Engineer: The target is bacterial molybdopterin-guanine dinucleotide biosynthesis protein B: MIKEARVIPVITIVGWSGSGKTTLLEKLIPELGRRGYRVATVKHHGGGFEMDREGKDTWRHRKAGAVCTVLSSPEQLALVRDMDHDASLDEIRLGFVHDADIILAEGFKSERMPKIEVFRGSPGMEPIFAASDELVAMVSDRPCETTAPCLGLDDIADLADLIESRFLAE

The starting binder is a nanobody: QVQLQESGGGLVQPGGSLRLSCAASGSTGREQEYGWYRQPPGKQREWVATILGGGKNLYADSVKGRFAISRDNAKNTVYLQMNDLKPEDTAVYYCNAYNYAWASWGQGTQVTVSS

This is the structural model for those sequences.
């Protein structure tokens, strides 16, 4: 029996540095999980990174020149691979994310994807995407004139209701 | 394809009321998210209210307590009841419907609140 592949919805979480994107994700992930959805995350980092701990076998393999290392156990798999390009969200969604109902991507603000912007007001600062037709919701510590619903920083249930209604309802 | 047509706009005195209607046709109907948006003179379009597929209503702070969104599934129509209208509510009002990331928009109806 062949099952058709399902395209997993992606929503990017965007905003100025320090706006609270990770804090929002730390609240939103368990709320969607409580509702029965499996959440995958993707984060764009513009520089090099090291996810492996110094001295571990796989770290030593990479220092020795391995272009791809895989650590596998009965319950988990971790992979670190050299890339020759900056992968797009579509490449990541289609090639690397499986068995999830939704992808929440921190960053990727230049990608043409549905966006949730986190905005904390400061003098002279304005939201980046308030007028964008890609904006799903603004999450902010103050009212904002936006082309999308504006929710408070603690309105996680309302945000999850919106995400569920728009992207996850059958 | 959902097609949307707004009606019910007009000229009203401050403190007055209007009810806007948004008739949907061609809709697959059930559990559809609808919204009301407005474009004041010389400004960009801004969000006003949303009724989610599950029936939950969301409102912009500027209209909470004054506006109420509702729908009549039998008539496939979404309403915006606007009470205690103020000059700053003057705008072209649009309804929309979302299916995933795709939105269908109506043509708009003018609301003018004279001061």
């Amino acid at each position: 029996m062949i099952k058709e592949a399902r395209v997993i919805p992606v929503i990017t979480i965007v905003g100025w540095s320090g706006s609270g994107k990770t804090t929002l994700l730390e609240k939103l992930i368990p709320e969607l999980g409580r509702r029965g959805y499996r959440v995958a995350t993707v984060k764009h980092h513009g520089g090099g990174f090291e996810m492996d701990r110094e001295g571990k076998d796989t770290w030593r393999h990479r220092k020795a020149g391995a272009v791809c290392t895989v650590l596998s156990s009965p319950e988990q798999l971790a992979l670190v691979r050299d890339m020759d390009h900056d992968a797009s969200l579509d490449e990541i969604r289609l090639g690397f994310v499986h068995d999830a109902d939704i992808i929440l991507a921190e960053g990727f603000k230049s990608e043409r994807m549905p966006k949730i912007e986190v905005f904390r007001g400061s003098p002279g600062m304005e939201p980046i995407f308030a007028a964008s037709d890609e904006l799903v919701a603004m999450v902010s510590d103050r009212p904002c004139e936006t082309t999308a619903p504006c929710l408070g920083l603690d309105d996680i249930a309302d945000l999850a209701d919106l995400i569920e209604s728009r992207f996850l309802a059958e | 394809q959902v097609q949307l047509q707004e009606s019910g706009g007009g000229l009203v005195q401050p403190g007055g009321s209007l009810r806007l209607s948004c008739a949907a046709s061609g809709s697959t109907g059930r559990e559809q998210e609808y919204g009301w948006y407005r474009q004041p003179p010389g400004k960009q379009r801004e969000w006003v209210a949303t009724i989610l597929g599950g029936g939950k209503n969301l409102y912009a702070d500027s209209v909470k307590g004054r506006f109420a969104i509702s729908r009549d599934n039998a008539k496939n129509t979404v309403y915006l009841q606007m009470n205690d209208l103020k000059p700053e509510d003057t705008a072209v009002y649009y309804c929309n419907a979302y299916n995933y990331a795709w939105a269908s928009w109506g043509q708009g109806t003018q609301v003018t609140v004279s001061s």

How does it sit?

Analyst: All structures and binding effects here come from computation, not measurement. Numbering is sequential along each chain, not by an antibody scheme. The binder's loops meet a target helix: Lys56 pairs with target Asp158 and Asp161, Leu52 and Leu58 lie against the helix, and Glu33 and Tyr98 engage target Arg166. Framework Trp47 makes a backbone hydrogen bond with target Thr146.

Engineer: What does G29S+Q32R+L52F+Y98W do?

Analyst: It ranks higher and becomes the template for further edits. In CDR2, Phe52 covers target Asp161, Leu162 and Ser165 as leucine does, while CDR3's Trp98 takes over against target Arg166. Larger aromatic surfaces may fit better, though neither is tested alone. The CDR1 edits make no steady contact.

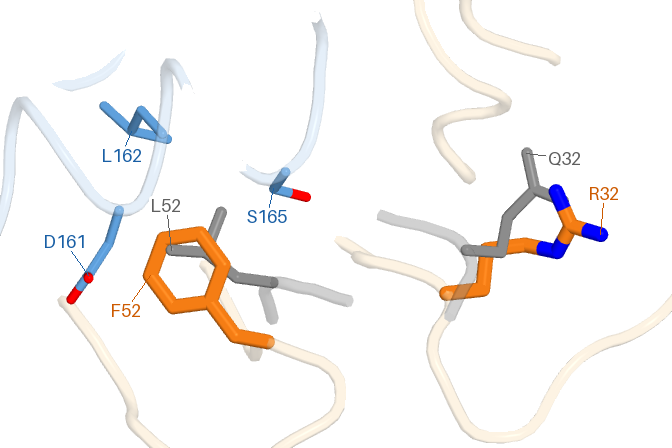
L52F and Q32R are shown with old side chains gray, new ones orange, and target Asp161, Leu162 and Ser165 blue. The close-ups each come from a single predicted structure, whose polar contacts are dashed; the description keeps to bonds found in a majority of the models.

Engineer: And Y100V+A101G, in CDR3?

Analyst: A predicted gain, carried forward. Where tyrosine only grazes the target, Val100 rests against target Phe167 and Ala169, suggesting that a compact hydrophobe suits this patch. Gly101 keeps the backbone hydrogen bond to target Arg166.

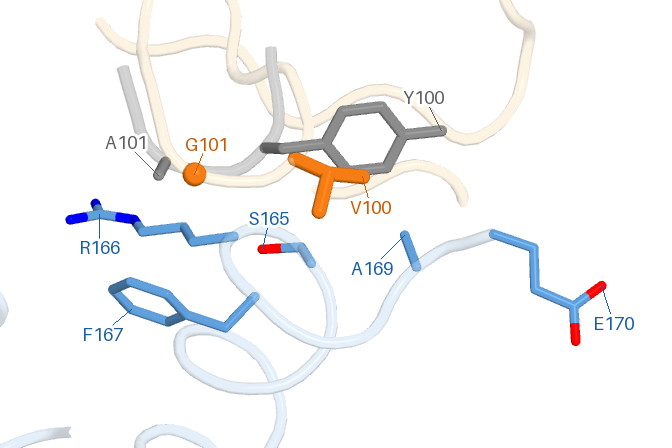
Y100V and A101G appear with target Arg166, Phe167 and Ala169.

Engineer: What about G54S+G101L?

Analyst: It ranks lower. Ser54 in CDR2 has no steady contact, while Leu101 keeps the backbone bond and also touches target Phe167. Framework Arg45 loses a salt bridge to target Asp133, but the cause of the decline is unclear.

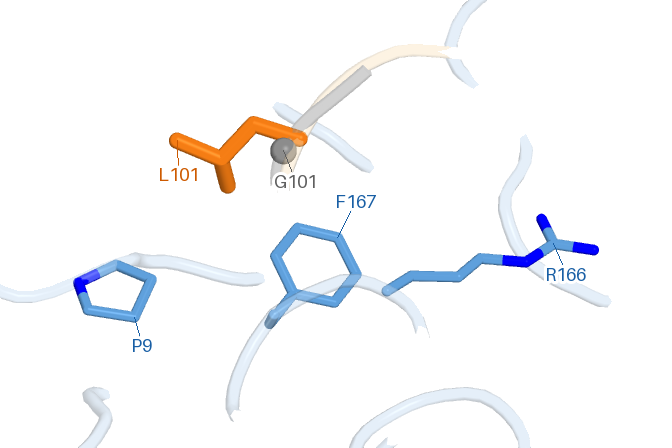
G101L is shown with target Pro9, Arg166 and Phe167.

Engineer: How does T28V+N99E fare?

Analyst: The ranking is essentially unchanged, so the template stays. Position 28 in CDR1 remains off the interface, and position 99 in CDR3 only brushes it with either side chain.

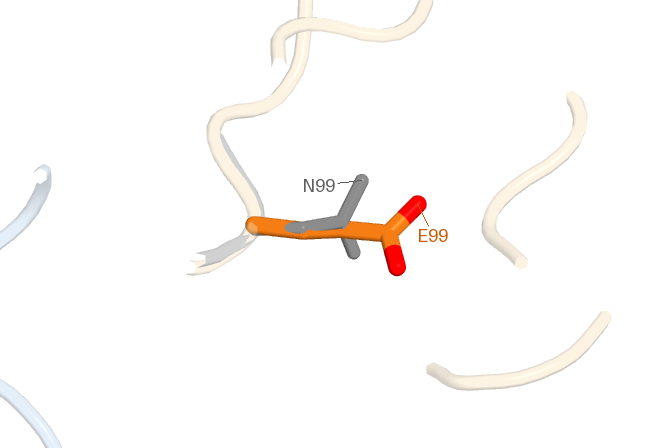
N99E is shown with no target residue near enough to draw.

Engineer: And E33D+F52W+N99T+V100I?

Analyst: A large predicted loss. Asp33 still bonds to target Ser165 and Arg166 but, being shorter, no longer lies against the arginine. Ile100 loses target Ala169, while Trp52 and Thr99 change few contacts. Poorer packing may contribute, though no single edit can be blamed.

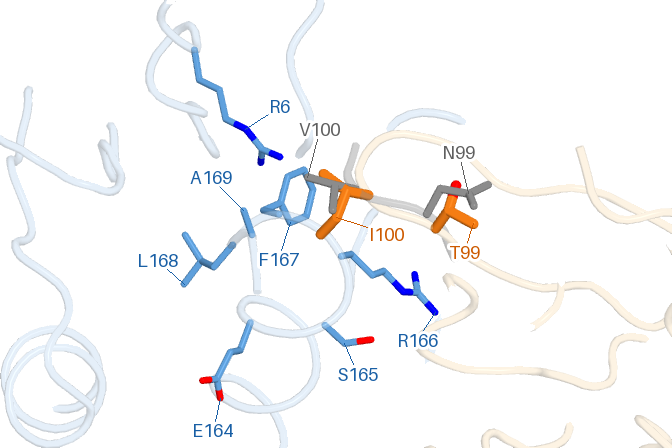
V100I and N99T appear with target Arg166, Phe167 and Ala169.

Engineer: What happens with E33F+F52L+K56R+G101A?

Analyst: The modelled interface deteriorates sharply, leaving no reliable placement for the binder. Phenylalanine cannot reproduce Glu33's salt bridge to target Arg166, one plausible cause among four edits.

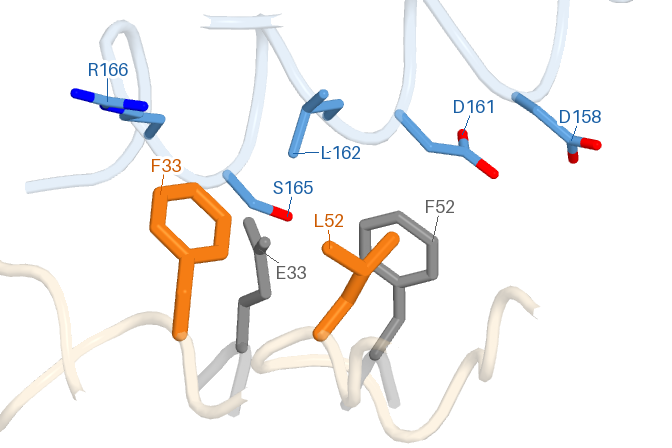
E33F and F52L are shown with target Asp161, Leu162, Ser165 and Arg166.

Engineer: And W98Y+N99E?

Analyst: This is expected to reduce affinity. Tyr98 still lies against target Arg166 and even adds a hydrogen bond. Since N99E appears in an earlier neutral round, position 98 is the likelier cause: tryptophan's broader ring may suit the arginine better.

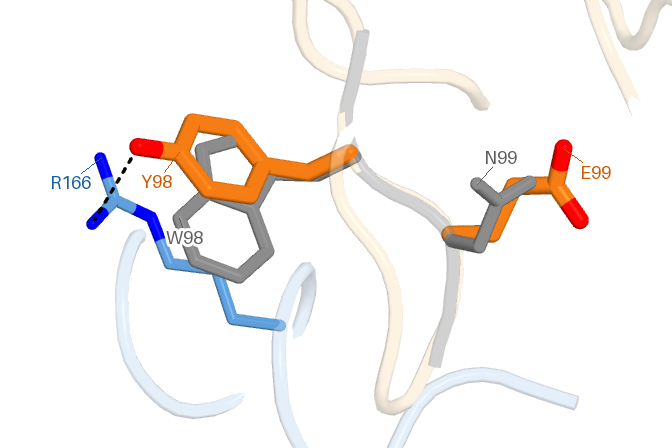
W98Y and N99E appear with target Arg166.

Engineer: What of F52E+L58P+N99Y+G101S?

Analyst: It ranks far lower, with no dependable pose. Glu52 would bring negative charge beside target Asp161, and proline would replace Leu58's contact with target Asp158 while constraining the backbone. Either could matter.

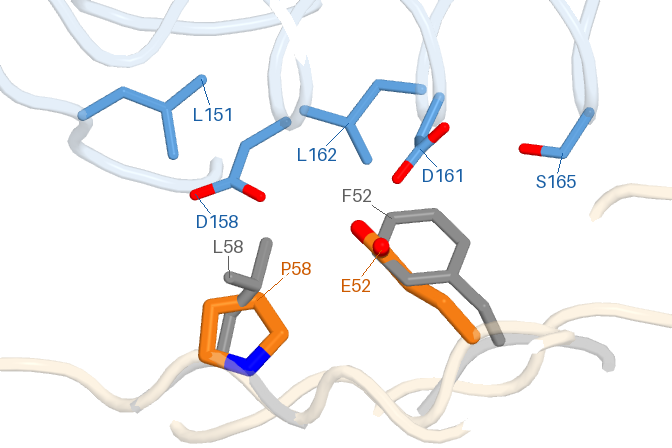
F52E and L58P, laid onto the template's pose, appear with target Asp158, Asp161 and Leu162.

Engineer: How about F52M+K56I+V100A+G101E?

Analyst: Affinity is expected to fall steeply. Ile56 touches target Asp161 but forfeits lysine's salt bridges, and Ala100 no longer reaches target Phe167 or Ala169. Glu101 meets that phenylalanine but loses the backbone bond, while Met52 keeps its neighbours. Several anchors apparently go together.

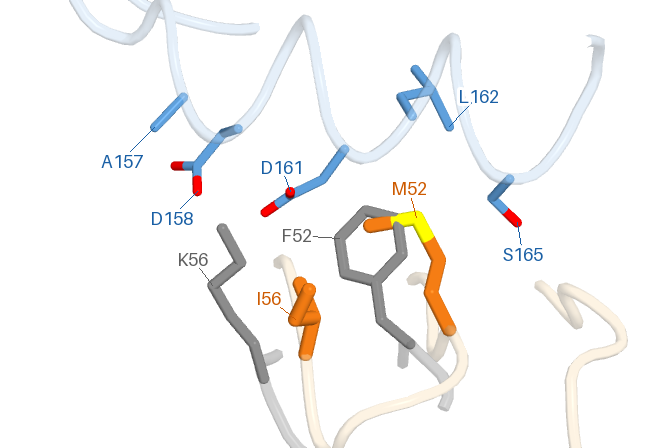
F52M and K56I are shown with target Asp158, Asp161 and Leu162.

Engineer: And E31V+G54S+N57T+N99E?

Analyst: The modelled interface improves, making this the template. Positions 31, 54 and 57 have no steady contact before or after, and position 99 stays marginal. Elsewhere, Arg32 settles against target Ser165 and Arg45 loses its salt bridge, so that bridge seems dispensable. The contacts do not clearly explain the gain.

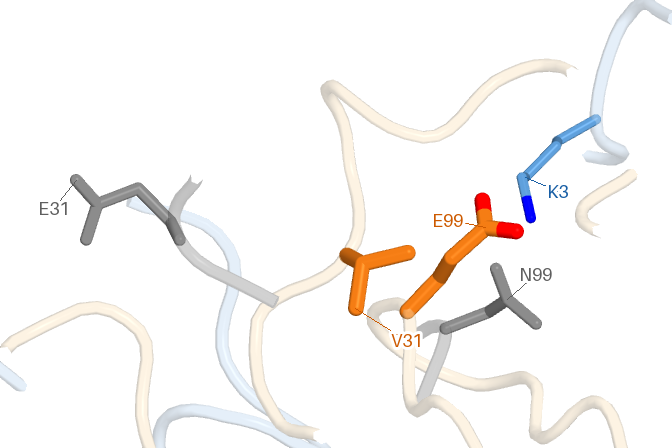
N99E and E31V appear with target Lys3.

Engineer: What does R30Y+F52Y give?

Analyst: A predicted loss. Position 30 in CDR1 stays off the target, and Tyr52 touches the same helix residues as phenylalanine. Its hydroxyl may be poorly accommodated, but an indirect effect of Tyr30 remains possible.

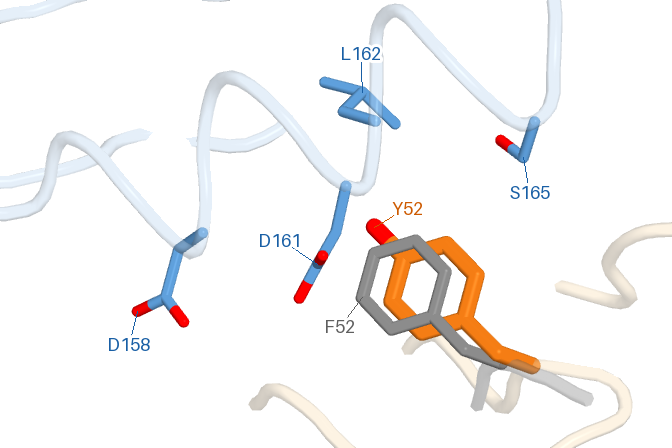
F52Y is shown with target Asp161, Leu162 and Ser165.

Engineer: And R30Y+R32V+T50N+E99K?

Analyst: That ranks much lower. Val32 still meets target Ser165, Asn50 skims target Leu162 and Arg166 as well as Pro149, and Lys99 loses glutamate's faint contacts. These small shifts leave the size of the drop unexplained.

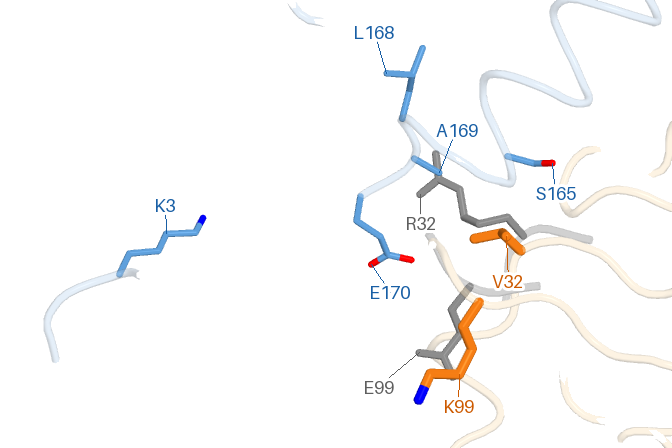
R32V and E99K appear with target Lys3, Ser165 and Ala169.

Engineer: How does R32N+T50L compare?

Analyst: It ranks about level and is not kept. Asn32 adds hydrogen bonds to the backbone of target Ser165 and Ala169, and Leu50 sits against target Pro149, which threonine only grazes. Extra contacts need not raise predicted affinity, perhaps because burying polar groups costs their bonds to water.

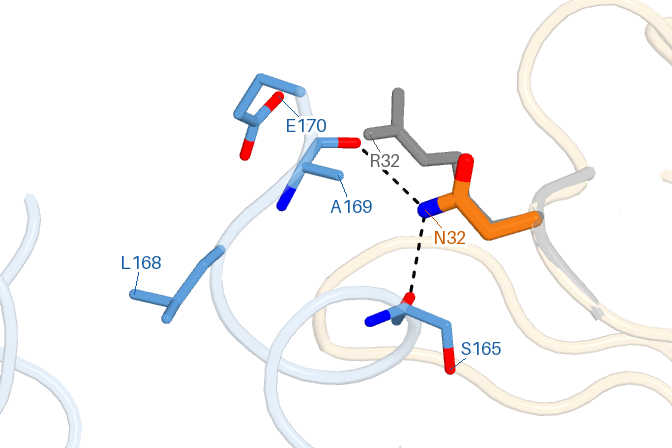
R32N is shown with target Ser165 and Ala169.

Engineer: What about L58E+W98A+E99L+G101Y?

Analyst: The predicted loss is large, and the pose is too uncertain to read. Judging from the template, Ala98 removes the ring against target Arg166, and Glu58 would put a like charge beside target Asp158.

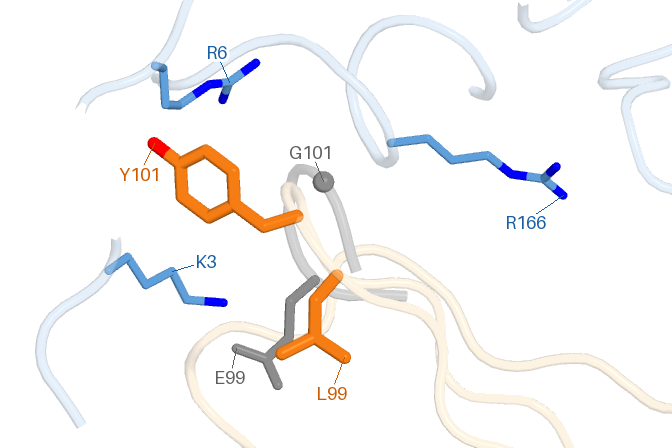
G101Y and E99L, laid onto the template's pose, appear with target Lys3, Arg6 and Arg166.

Engineer: And R30L+R32S+K56L+L58R?

Analyst: This is expected to reduce affinity greatly, and no trustworthy pose emerges. Leu56 cannot pair with target Asp158 and Asp161 as lysine does. A positive charge at nearby position 58 does not rescue the combination.

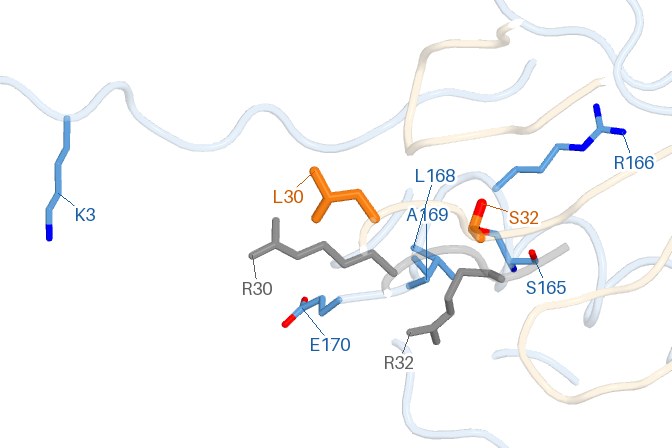
R32S and R30L are shown with target Lys3, Ser165 and Arg166.

Engineer: What comes of F52V+E99D?

Analyst: The modelled interface deteriorates. Val52 retains target Asp161 but loses Leu162 and Ser165, while Asp99 stays peripheral. Valine is probably too small to cover this face of the helix.

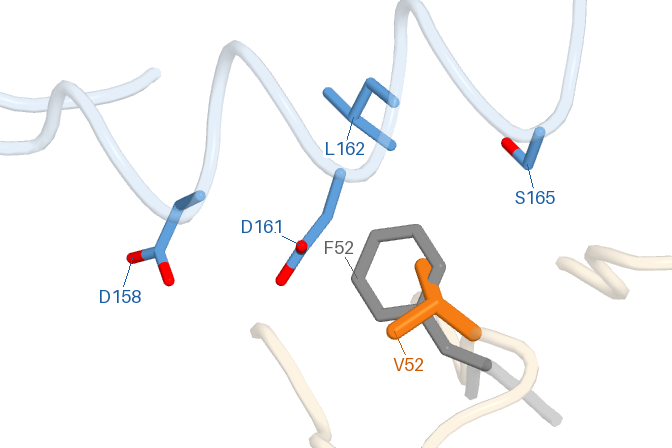
F52V appears with target Asp161, Leu162 and Ser165.

Engineer: And R32I+F52N+L58Y+W102F?

Analyst: It ranks far lower, and the binder cannot be placed reliably. Positions 32, 52 and 58 all touch the target helix in the template, unlike CDR3's Trp102. Trading Phe52's ring for a small polar amide may contribute, but that edit is not isolated.

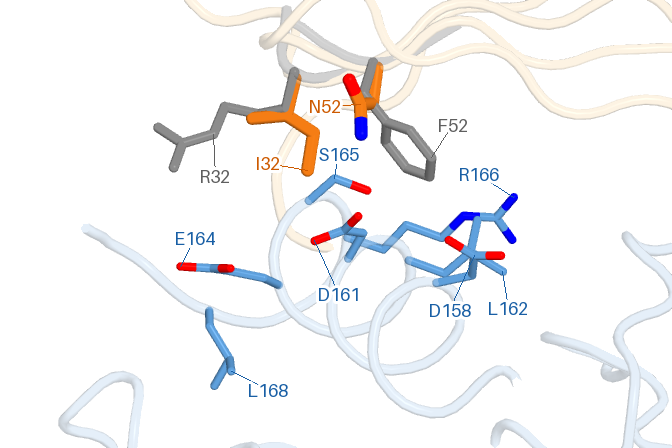
R32I and F52N, laid onto the template's pose, appear with target Asp161, Leu162 and Ser165.

Engineer: Which design is best overall?

Analyst: The template carrying G29S+E31V+Q32R+L52F+G54S+N57T+Y98W+N99E+Y100V+A101G. It ranks far higher than the start and has a confidently predicted interface: QVQLQESGGGLVQPGGSLRLSCAASGSTSRVREYGWYRQPPGKQREWVATIFGSGKTLYADSVKGRFAISRDNAKNTVYLQMNDLKPEDTAVYYCNAWEVGWASWGQGTQVTVSS

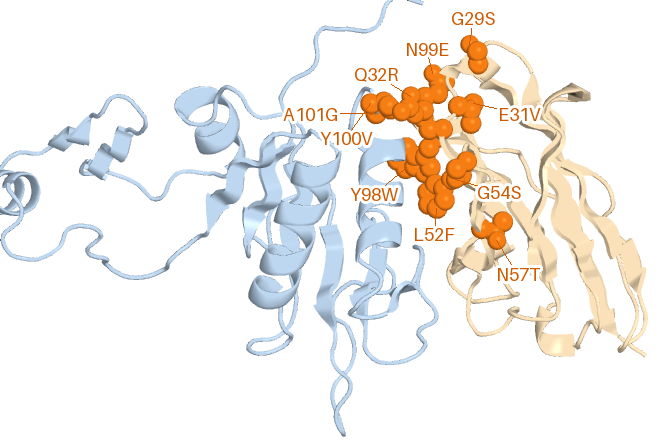
The final complex has the target pale blue, the binder pale orange, and side chains that differ from the start as orange spheres.

Engineer: So what does this target want from a binder?

Analyst: The predictions favor matching the charges along the target helix and covering the surface between them. At the acidic end, that means Lys56 pairing with target Asp158 and Asp161, with hydrophobic Leu58 alongside. In the middle, Phe52 spans target Asp161, Leu162 and Ser165. Target Arg166 takes a salt bridge from Glu33, a broad ring from Trp98 and a backbone bond from Gly101, while compact Val100 meets target Phe167. Framework Trp47 holds the target loop from Thr146 to Pro149.

The predictions disfavor designs that remove the charge at binder position 33 or 56, make 52 smaller or more polar, shrink 98, replace Leu58 or enlarge Gly101. Because the edits all come in groups, these preferences for individual positions remain inferences.